User: What is the target, and where does the binder sit?

Advisor: The target is shikimate kinase from Acidaminococcus. A 78-residue minibinder lies across helices and loops that mix charged and hydrophobic side chains. All structures and binding outcomes here are computed predictions, not measurements.

User: The target sequence is MKNIIFIGMPGAGKTTIGKEVARTLAWPFFDSDVRLRERIHRDIKELFRESEAAFRQEETETLRELCQKEGIVLSCGGGVIKKAENVALLKHGGFLIFLDRSLEAIASSVDQMGRPLLSASKNRLKELYDERYALYLAAADLHISVRGGIKETVEAVLAALREQGVVEG

The starting binder is MREFTEEEKEQLRKLFLELGYSEEEIEEVFNDPEKFREVARIVALLYFGDDPVDPYEVSKEHGISFDLLYEVYEIARQ

Backbone model:
């Protein structure tokens, strides 16, 4: 029984959509960042003070542990796709879904002190998007465009999973 | 929300100015925990990208304390 793994930009709805998919399937839900904190038994800031590489190694070990499970729904931190070893673990560990929410939709979901995102903020968001989009697309087994609300997206994910034979009917 | 030192406020002020906030807005943010949380969410979205390593990169790039940026990240998640 394959795991179901969500990747995507911040604000794409990975955790919200992933929790609802898990609830509908009656599968356990995991968040990789939450699990990492549980595993390390220390302040995550102390780990970063040692080095970025120390954090990235703990992230990889957390993914290795989670990917050994069966029949879970996993939401991954946005930067997991930056390390090729992580992508390899995820691809062996389950079925990867890229939740693709447009820059415009992500930007419009943010209230910057009663107004839409300022130009400087939009430019920064675009830089982040340009850095990561190709990596998400290349890693994923399934690409879901997030066009509607949570319910519509969950229904689309479940329908696609059934069509692909990942889950039962 | 704890009281930030003057050094911490100055570091955050520079970051908030870069995002396009006015001096008046920044003053409001330091005096209102709800407004601070809203700004923290924007900082987390734009600079952290749902990746805890990004506060480390931003700290180095902007000369802002990692501990301070990570605290902003944690506030955004509340």
């Amino acid at each position: 029984m394959k795991n179901i793994i969500f990747i995507g930009m911040p604000g794409a709805g990975k955790t919200t959509i992933g929790k609802e998919v898990a609830r509908t399937l009656a599968w356990p839900f995991f968040d990789s960042d939450v699990r990492l904190r549980e595993r390390i038994h220390r302040d995550i800031k102390e780990l970063f003070r040692e080095s970025e590489a120390a954090f990235r190694q703990e992230e990889t070990e957390t993914l290795r542990e989670l990917c050994q499970k069966e029949g879970i729904v996993l939401s991954c931190g946005g930067g997991v796709i930056k390390k090729a070893e992580n992508v390899a673990l995820l691809k062996h560990g389950g079925f990867l879904i890229f939740l693709d929410r447009s820059l415009e939709a992500i930007a419009s979901s943010v209230d910057q002190m009663g107004r839409p995102l300022l130009s400087a903020s939009k430019n920064r968001l675009k830089e982040l998007y340009d850095e990561r989009y190709a990596l998400y697309l290349a890693a994923a087994d399934l690409h879901i465009s997030v066009r509607g609300g949570i319910k519509e997206t969950v229904e689309a994910v479940l329908a696609a999973l059934r069509e692909q034979g990942v889950v039962e009917g | 929300m704890r009281e930030f030192t003057e050094e911490e406020k100055e570091q955050l002020r520079k970051l908030f100015l870069e995002l396009g906030y006015s001096e008046e807005e920044i003053e409001e943010v330091f005096n209102d925990p709800e407004k601070f949380r809203e700004v923290a969410r924007i900082v987390a979205l734009l600079y952290f990208g749902d990746d805890p390593v990004d506060p480390y990169e931003v700290s180095k790039e902007h000369g802002i304390s990692f501990d301070l940026l990570y605290e902003v990240y944690e506030i955004a998640r509340q």

What does L45M+L46V+D54N do?

Advisor: It is predicted to bind far better and becomes the current lead, on which further mutations build. Binder Met45 keeps leucine's hydrophobic contacts with target Pro10, Ile106, Val110 and Leu125. Val46 loses a backbone hydrogen bond to target Arg124, which now pairs with binder Glu18. Asn54 trades salt bridges for a hydrogen bond to target Lys82. These contacts don't readily explain so large a gain.

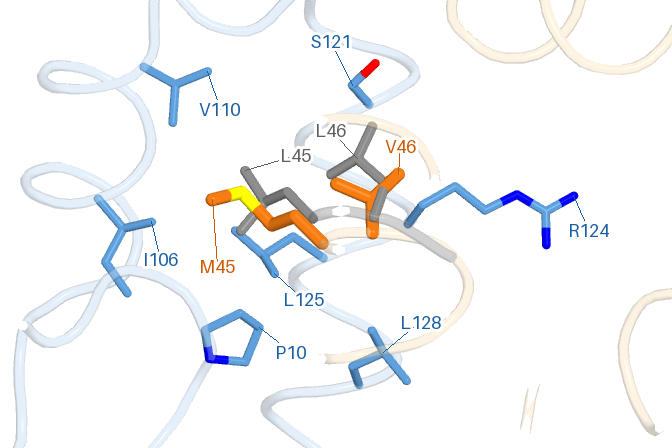
L45M+L46V, old side chains gray and new orange, with target residues including Val110 and Leu125 in blue. Dashes in these pictures mark polar contacts in a single prediction; the text goes by what most predictions agree on, which may be fewer bonds.

User: What about Y21F+P52F+Y70W?

Advisor: Predicted binding is greatly reduced, so the lead stands. No reliable binding arrangement emerges, leaving no contacts to interpret.

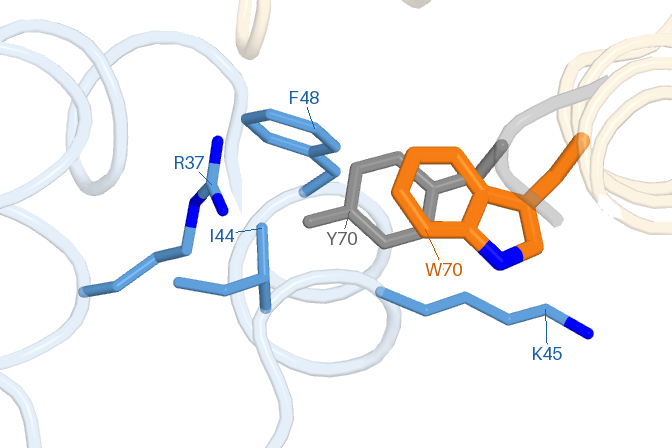
Y70W with target Ile44, Lys45 and Phe48.

User: And P55V+E57K+Y70W?

Advisor: This design is predicted to bind better and becomes the lead. Binder Lys57 turns repulsion from target Glu52 into a salt bridge, a plausible contributor. Trp70 covers target Ile44, Lys45 and Phe48, as tyrosine does, while position 55 still makes no lasting contact.

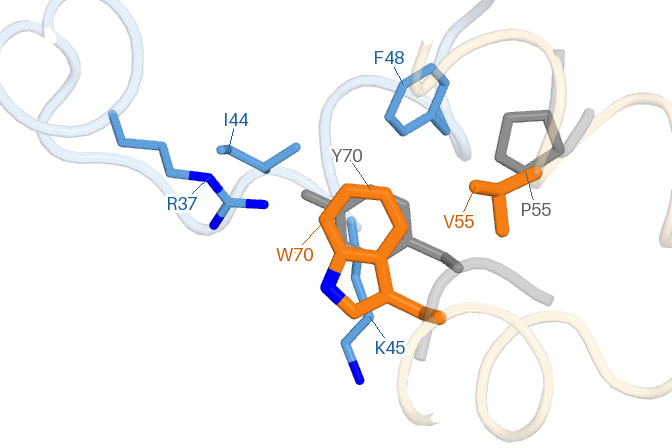
P55V+Y70W, shown with target Ile44, Lys45 and Phe48.

User: How does E38K+R41M+P52F fare?

Advisor: It is expected to be a weaker binder and is dropped. Binder Lys38 gains a salt bridge with target Asp111, but Phe52 exchanges target Phe48 for Leu36. Binder Val53 also leaves Phe48, and Asp67 loses target Lys45, perhaps outweighing the gain.

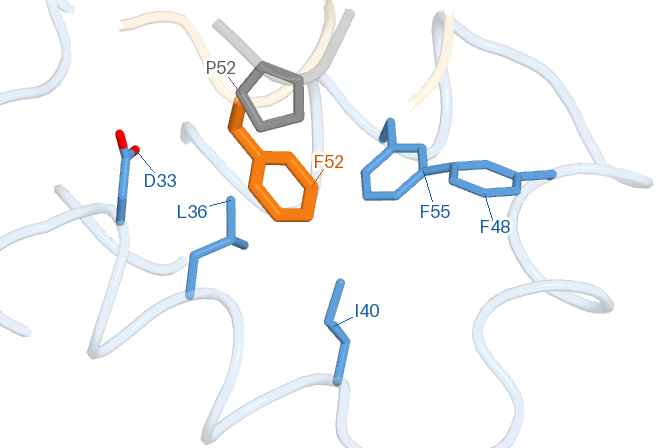
P52F with target Leu36, Phe48 and Phe55.

User: What does E18S+Y21R+G49Q do?

Advisor: It is predicted to diminish binding sharply. Binder Arg21 loses tyrosine's hydrogen bond to target Gln112 and its packing against that loop, a likely cost. Ser18 makes little contact, and Gln49 reaches target Leu128.

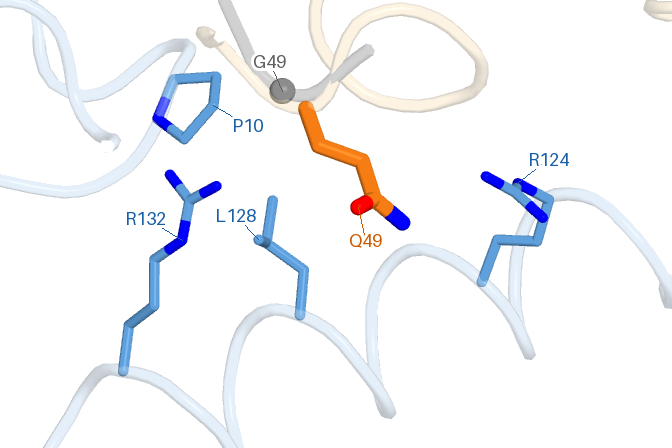
G49Q with target Leu128 and Arg132.

User: And M45Y+Y47Q+W70V?

Advisor: This is computed to be unfavorable, probably through lost hydrophobic packing. Binder Tyr45 leaves target Ile106 and Leu125, Gln47 only grazes target Arg124, and the small Val70 no longer reaches target Ile44.

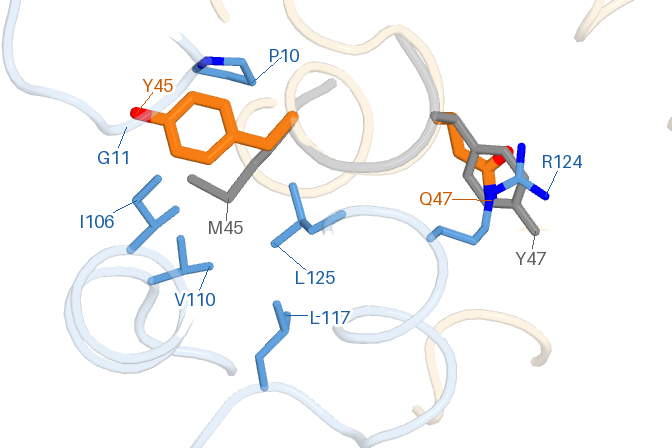
M45Y+Y47Q with target Pro10, Val110 and Arg124.

User: What about E25Y+M45F+D50A?

Advisor: It is predicted to bind far worse. Binder Phe45 keeps methionine's partners, so suspicion falls on the lost acids. Tyr25 gives up the salt bridge to target Arg115, and Ala50 loses a backbone hydrogen bond with target Gly78.

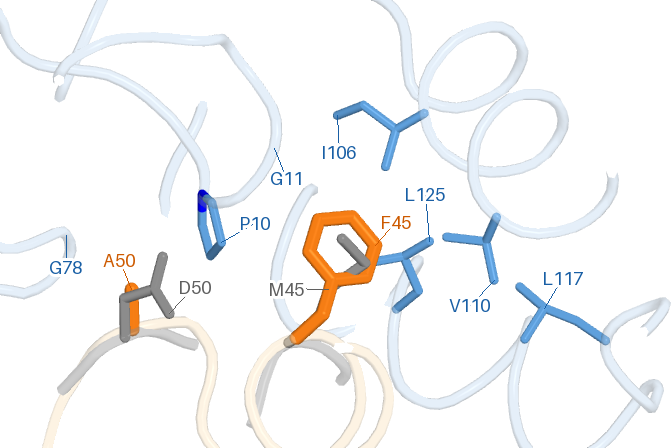
M45F+D50A with target Pro10, Gly78 and Val110.

User: How does Y21F+A44N+P52F fare?

Advisor: Predicted binding is improved, making this the current lead. Where proline touches target Phe48 and Phe55, binder Phe52 spreads over Asp33, Leu36, Arg37, Ile40, Ile44 and Phe55. Phe21 keeps its packing without tyrosine's hydrogen bond, and Asn44 just brushes target Pro10. Filling that largely hydrophobic patch may help, but P52F also appears in two rejected designs, so context seems to matter.

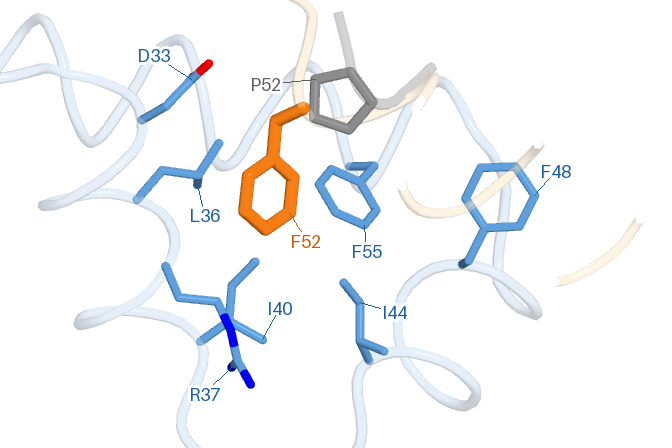
P52F with target Leu36, Ile40, Ile44 and Phe55.

User: And D51V+K57R+Y73F?

Advisor: This design is expected to be a much weaker binder. Its Val51 loses the salt bridge to target Arg56, and Phe73 lacks the hydroxyl that bonds to target Asp33. Arg57 still pairs with target Glu52, so those polar losses are the likelier cause.

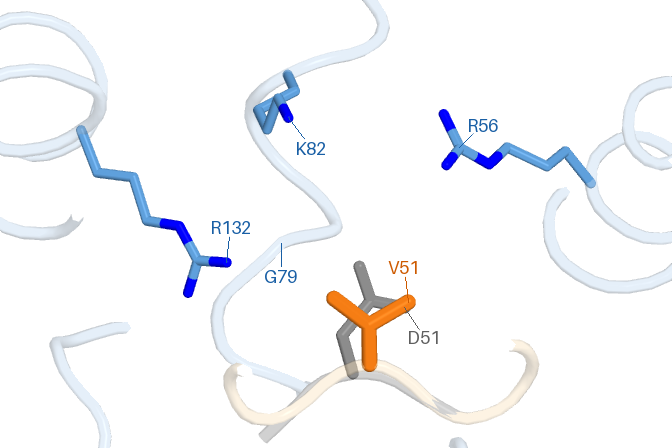
D51V with target Arg56, Gly79 and Arg132.

User: What does K35V+D51W+K57H do?

Advisor: It is predicted to bind worse. Binder Val35 still touches target Met113, and Trp51 lies against target Arg56 while hydrogen bonding to Glu59. His57 holds target Glu52 by a hydrogen bond alone. The new contacts apparently cannot replace the salt bridges from positions 51 and 57.

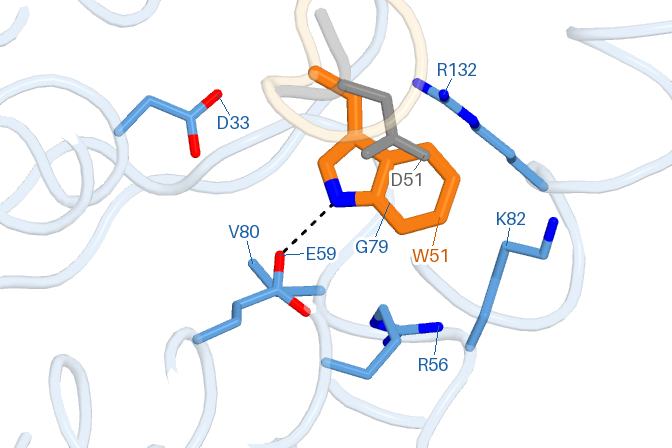
D51W with target Arg56, Glu59 and Lys82.

User: What about D50S+K57E+W70Y?

Advisor: Predicted binding is greatly reduced, plausibly through charge. Binder Ser50 keeps the backbone bond to target Gly78 but loses the lead's salt bridge with Lys14, and Glu57 again faces target Glu52. Tyr70 sits on target Ile44 and Lys45 instead of Asp33, Val34 and Arg37.

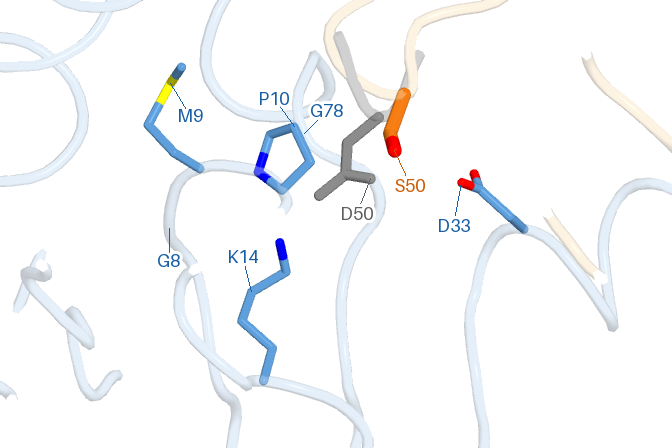
D50S with target Pro10, Lys14 and Gly78.

User: And N44T+F66R+E74Q?

Advisor: The combination is computed to be unfavorable. Binder Arg66 abandons phenylalanine's packing against target Arg37 and Ile44 for Phe48, which may be the cost. Gln74 gains a hydrogen bond to target Arg37, and Thr44 has no regular partner.

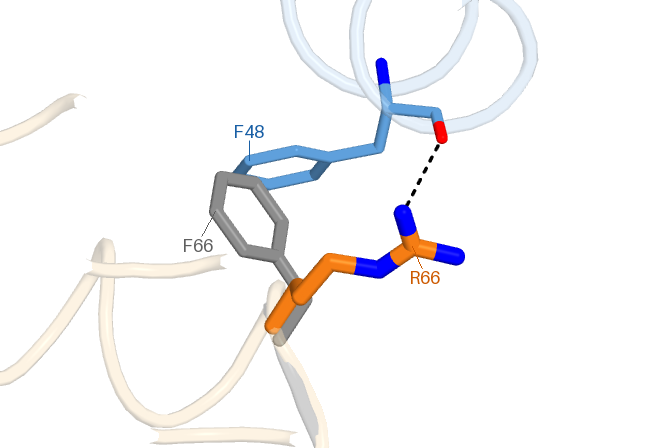
F66R with target Phe48, the old binder overlaid on the new pose.

User: How does F21Y+E25K+Y56R fare?

Advisor: It is predicted to bind far worse, and the binder shifts position. Its Lys25 loses target Met113 and Arg115, as might follow from reversing the charge near an arginine. Tyr21 only skims that loop, and Arg56 bonds to target backbone but leaves Ile44 and Lys45.

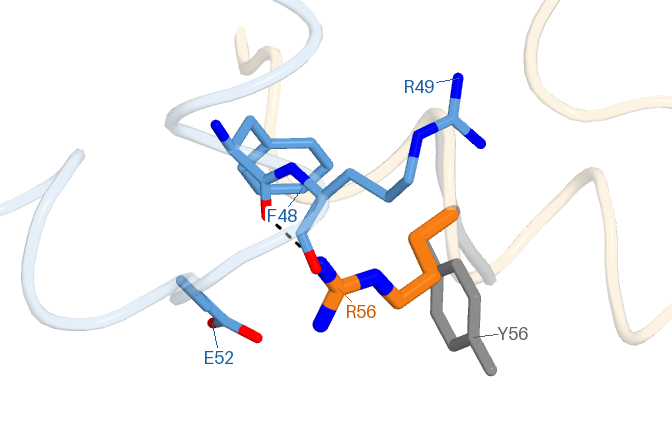
Y56R with target Phe48 and Arg49, the old binder overlaid on the new pose.

User: What does G20S+I42V+Y56L do?

Advisor: Predicted binding is essentially unchanged, so the lead stays. Binder Ser20 loses a backbone bond to target Arg115, but Val42 retains target Val110 and Leu117, and Leu56 retains target Ile44 and Phe48. Smaller hydrophobic side chains seem adequate here.

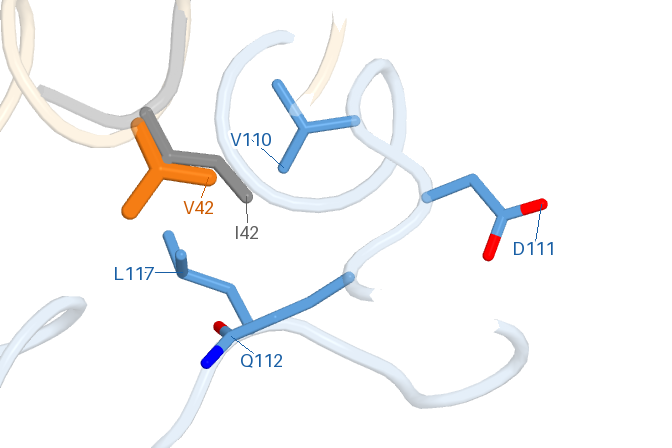
I42V with target Val110, Gln112 and Leu117.

User: And M45I+F52L+Y56F?

Advisor: It is predicted to bind about as well and is not kept. Binder Ile45 adds target Pro10, while Leu52 keeps only target Asp33 and Phe55, and Phe56 only target Phe48. A new salt bridge from binder Asp51 to target Arg132 may offset the lost packing.

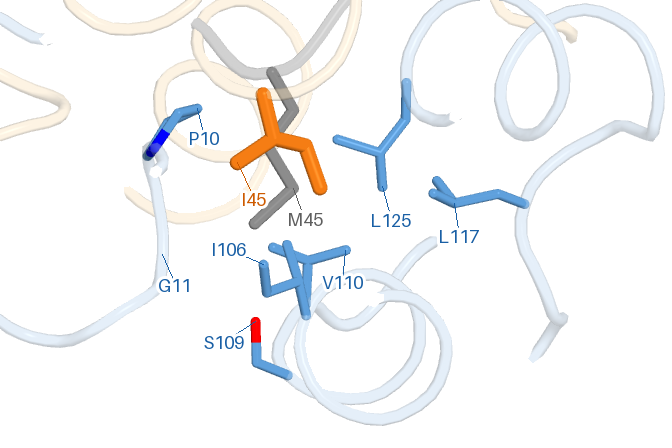
M45I with target Pro10, Ile106 and Leu125.

User: What about F21M+E25Q+G49M?

Advisor: These mutations are predicted to diminish binding. Binder Met21 moves from target Gln112 and Met113 to Leu117, and neutral Gln25 loses the salt bridge to target Arg115. Met49 adds packing against target Arg124 and Leu128, apparently without compensating.

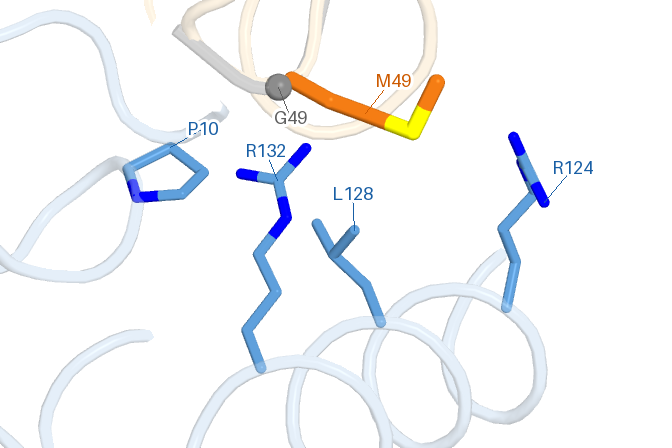
G49M with target Arg124, Leu128 and Arg132.

User: How does V46A+F52N+Y73N fare?

Advisor: It is expected to be a much weaker binder. Its Ala46 keeps valine's partners, but Asn73 loses target Asp33. Asn52 bonds to that aspartate yet gives up target Leu36, Ile40 and Ile44. Losing both aromatic rings probably removes too much packing.

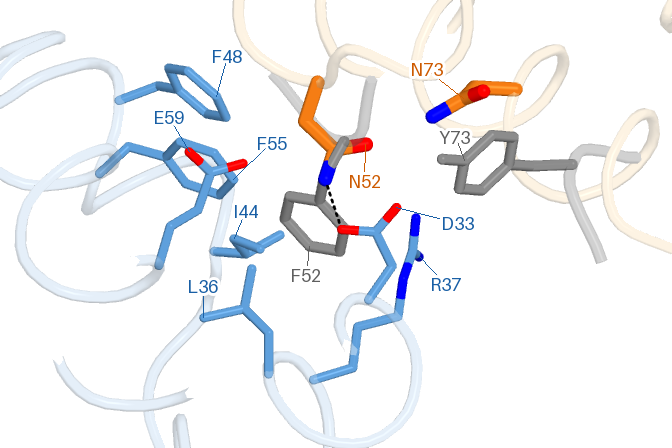
F52N+Y73N with target Asp33, Leu36 and Phe55.

User: Which design is best overall?

Advisor: The lead carrying Y21F+A44N+L45M+L46V+P52F+D54N+P55V+E57K+Y70W, which is predicted to bind far better than the start.

Its sequence is MREFTEEEKEQLRKLFLELGFSEEEIEEVFNDPEKFREVARIVNMVYFGDDFVNVYKVSKEHGISFDLLWEVYEIARQ

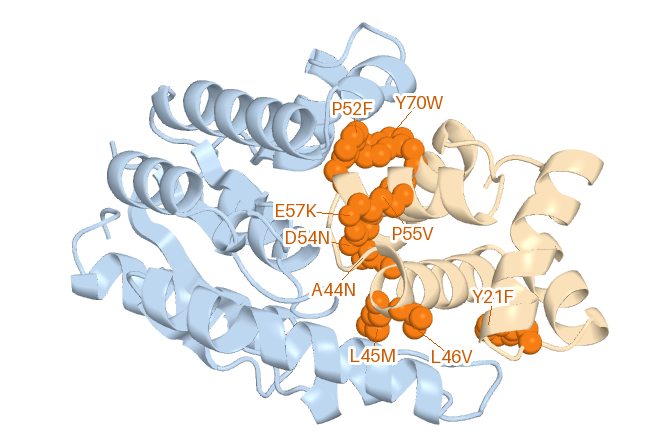
The final complex, target pale blue and binder pale orange, with mutated side chains as orange spheres.

User: What does this target want from a binder?

Advisor: The mutations come in groups, so individual preferences are inferences. The predictions favor hydrophobic binder residues: methionine or isoleucine at 45 against target Ile106, Val110 and Leu125, phenylalanine or leucine at 52 against target Phe55, and an aromatic ring at 21 against target Gln112 and Met113. They also favor keeping Phe66, Trp70 and Tyr73 on the binder, while positions 42 and 56 tolerate smaller hydrophobic groups.

Around this packing, they favor complementary charges: binder Glu25, Asp50, Asp51 and Lys57 facing target Arg115, Lys14, Arg56 and Glu52, respectively. Predicted binding falls in every design that replaces one of those binder acids, enlarges Gly49, or puts an aromatic ring at 45 or asparagine at 52.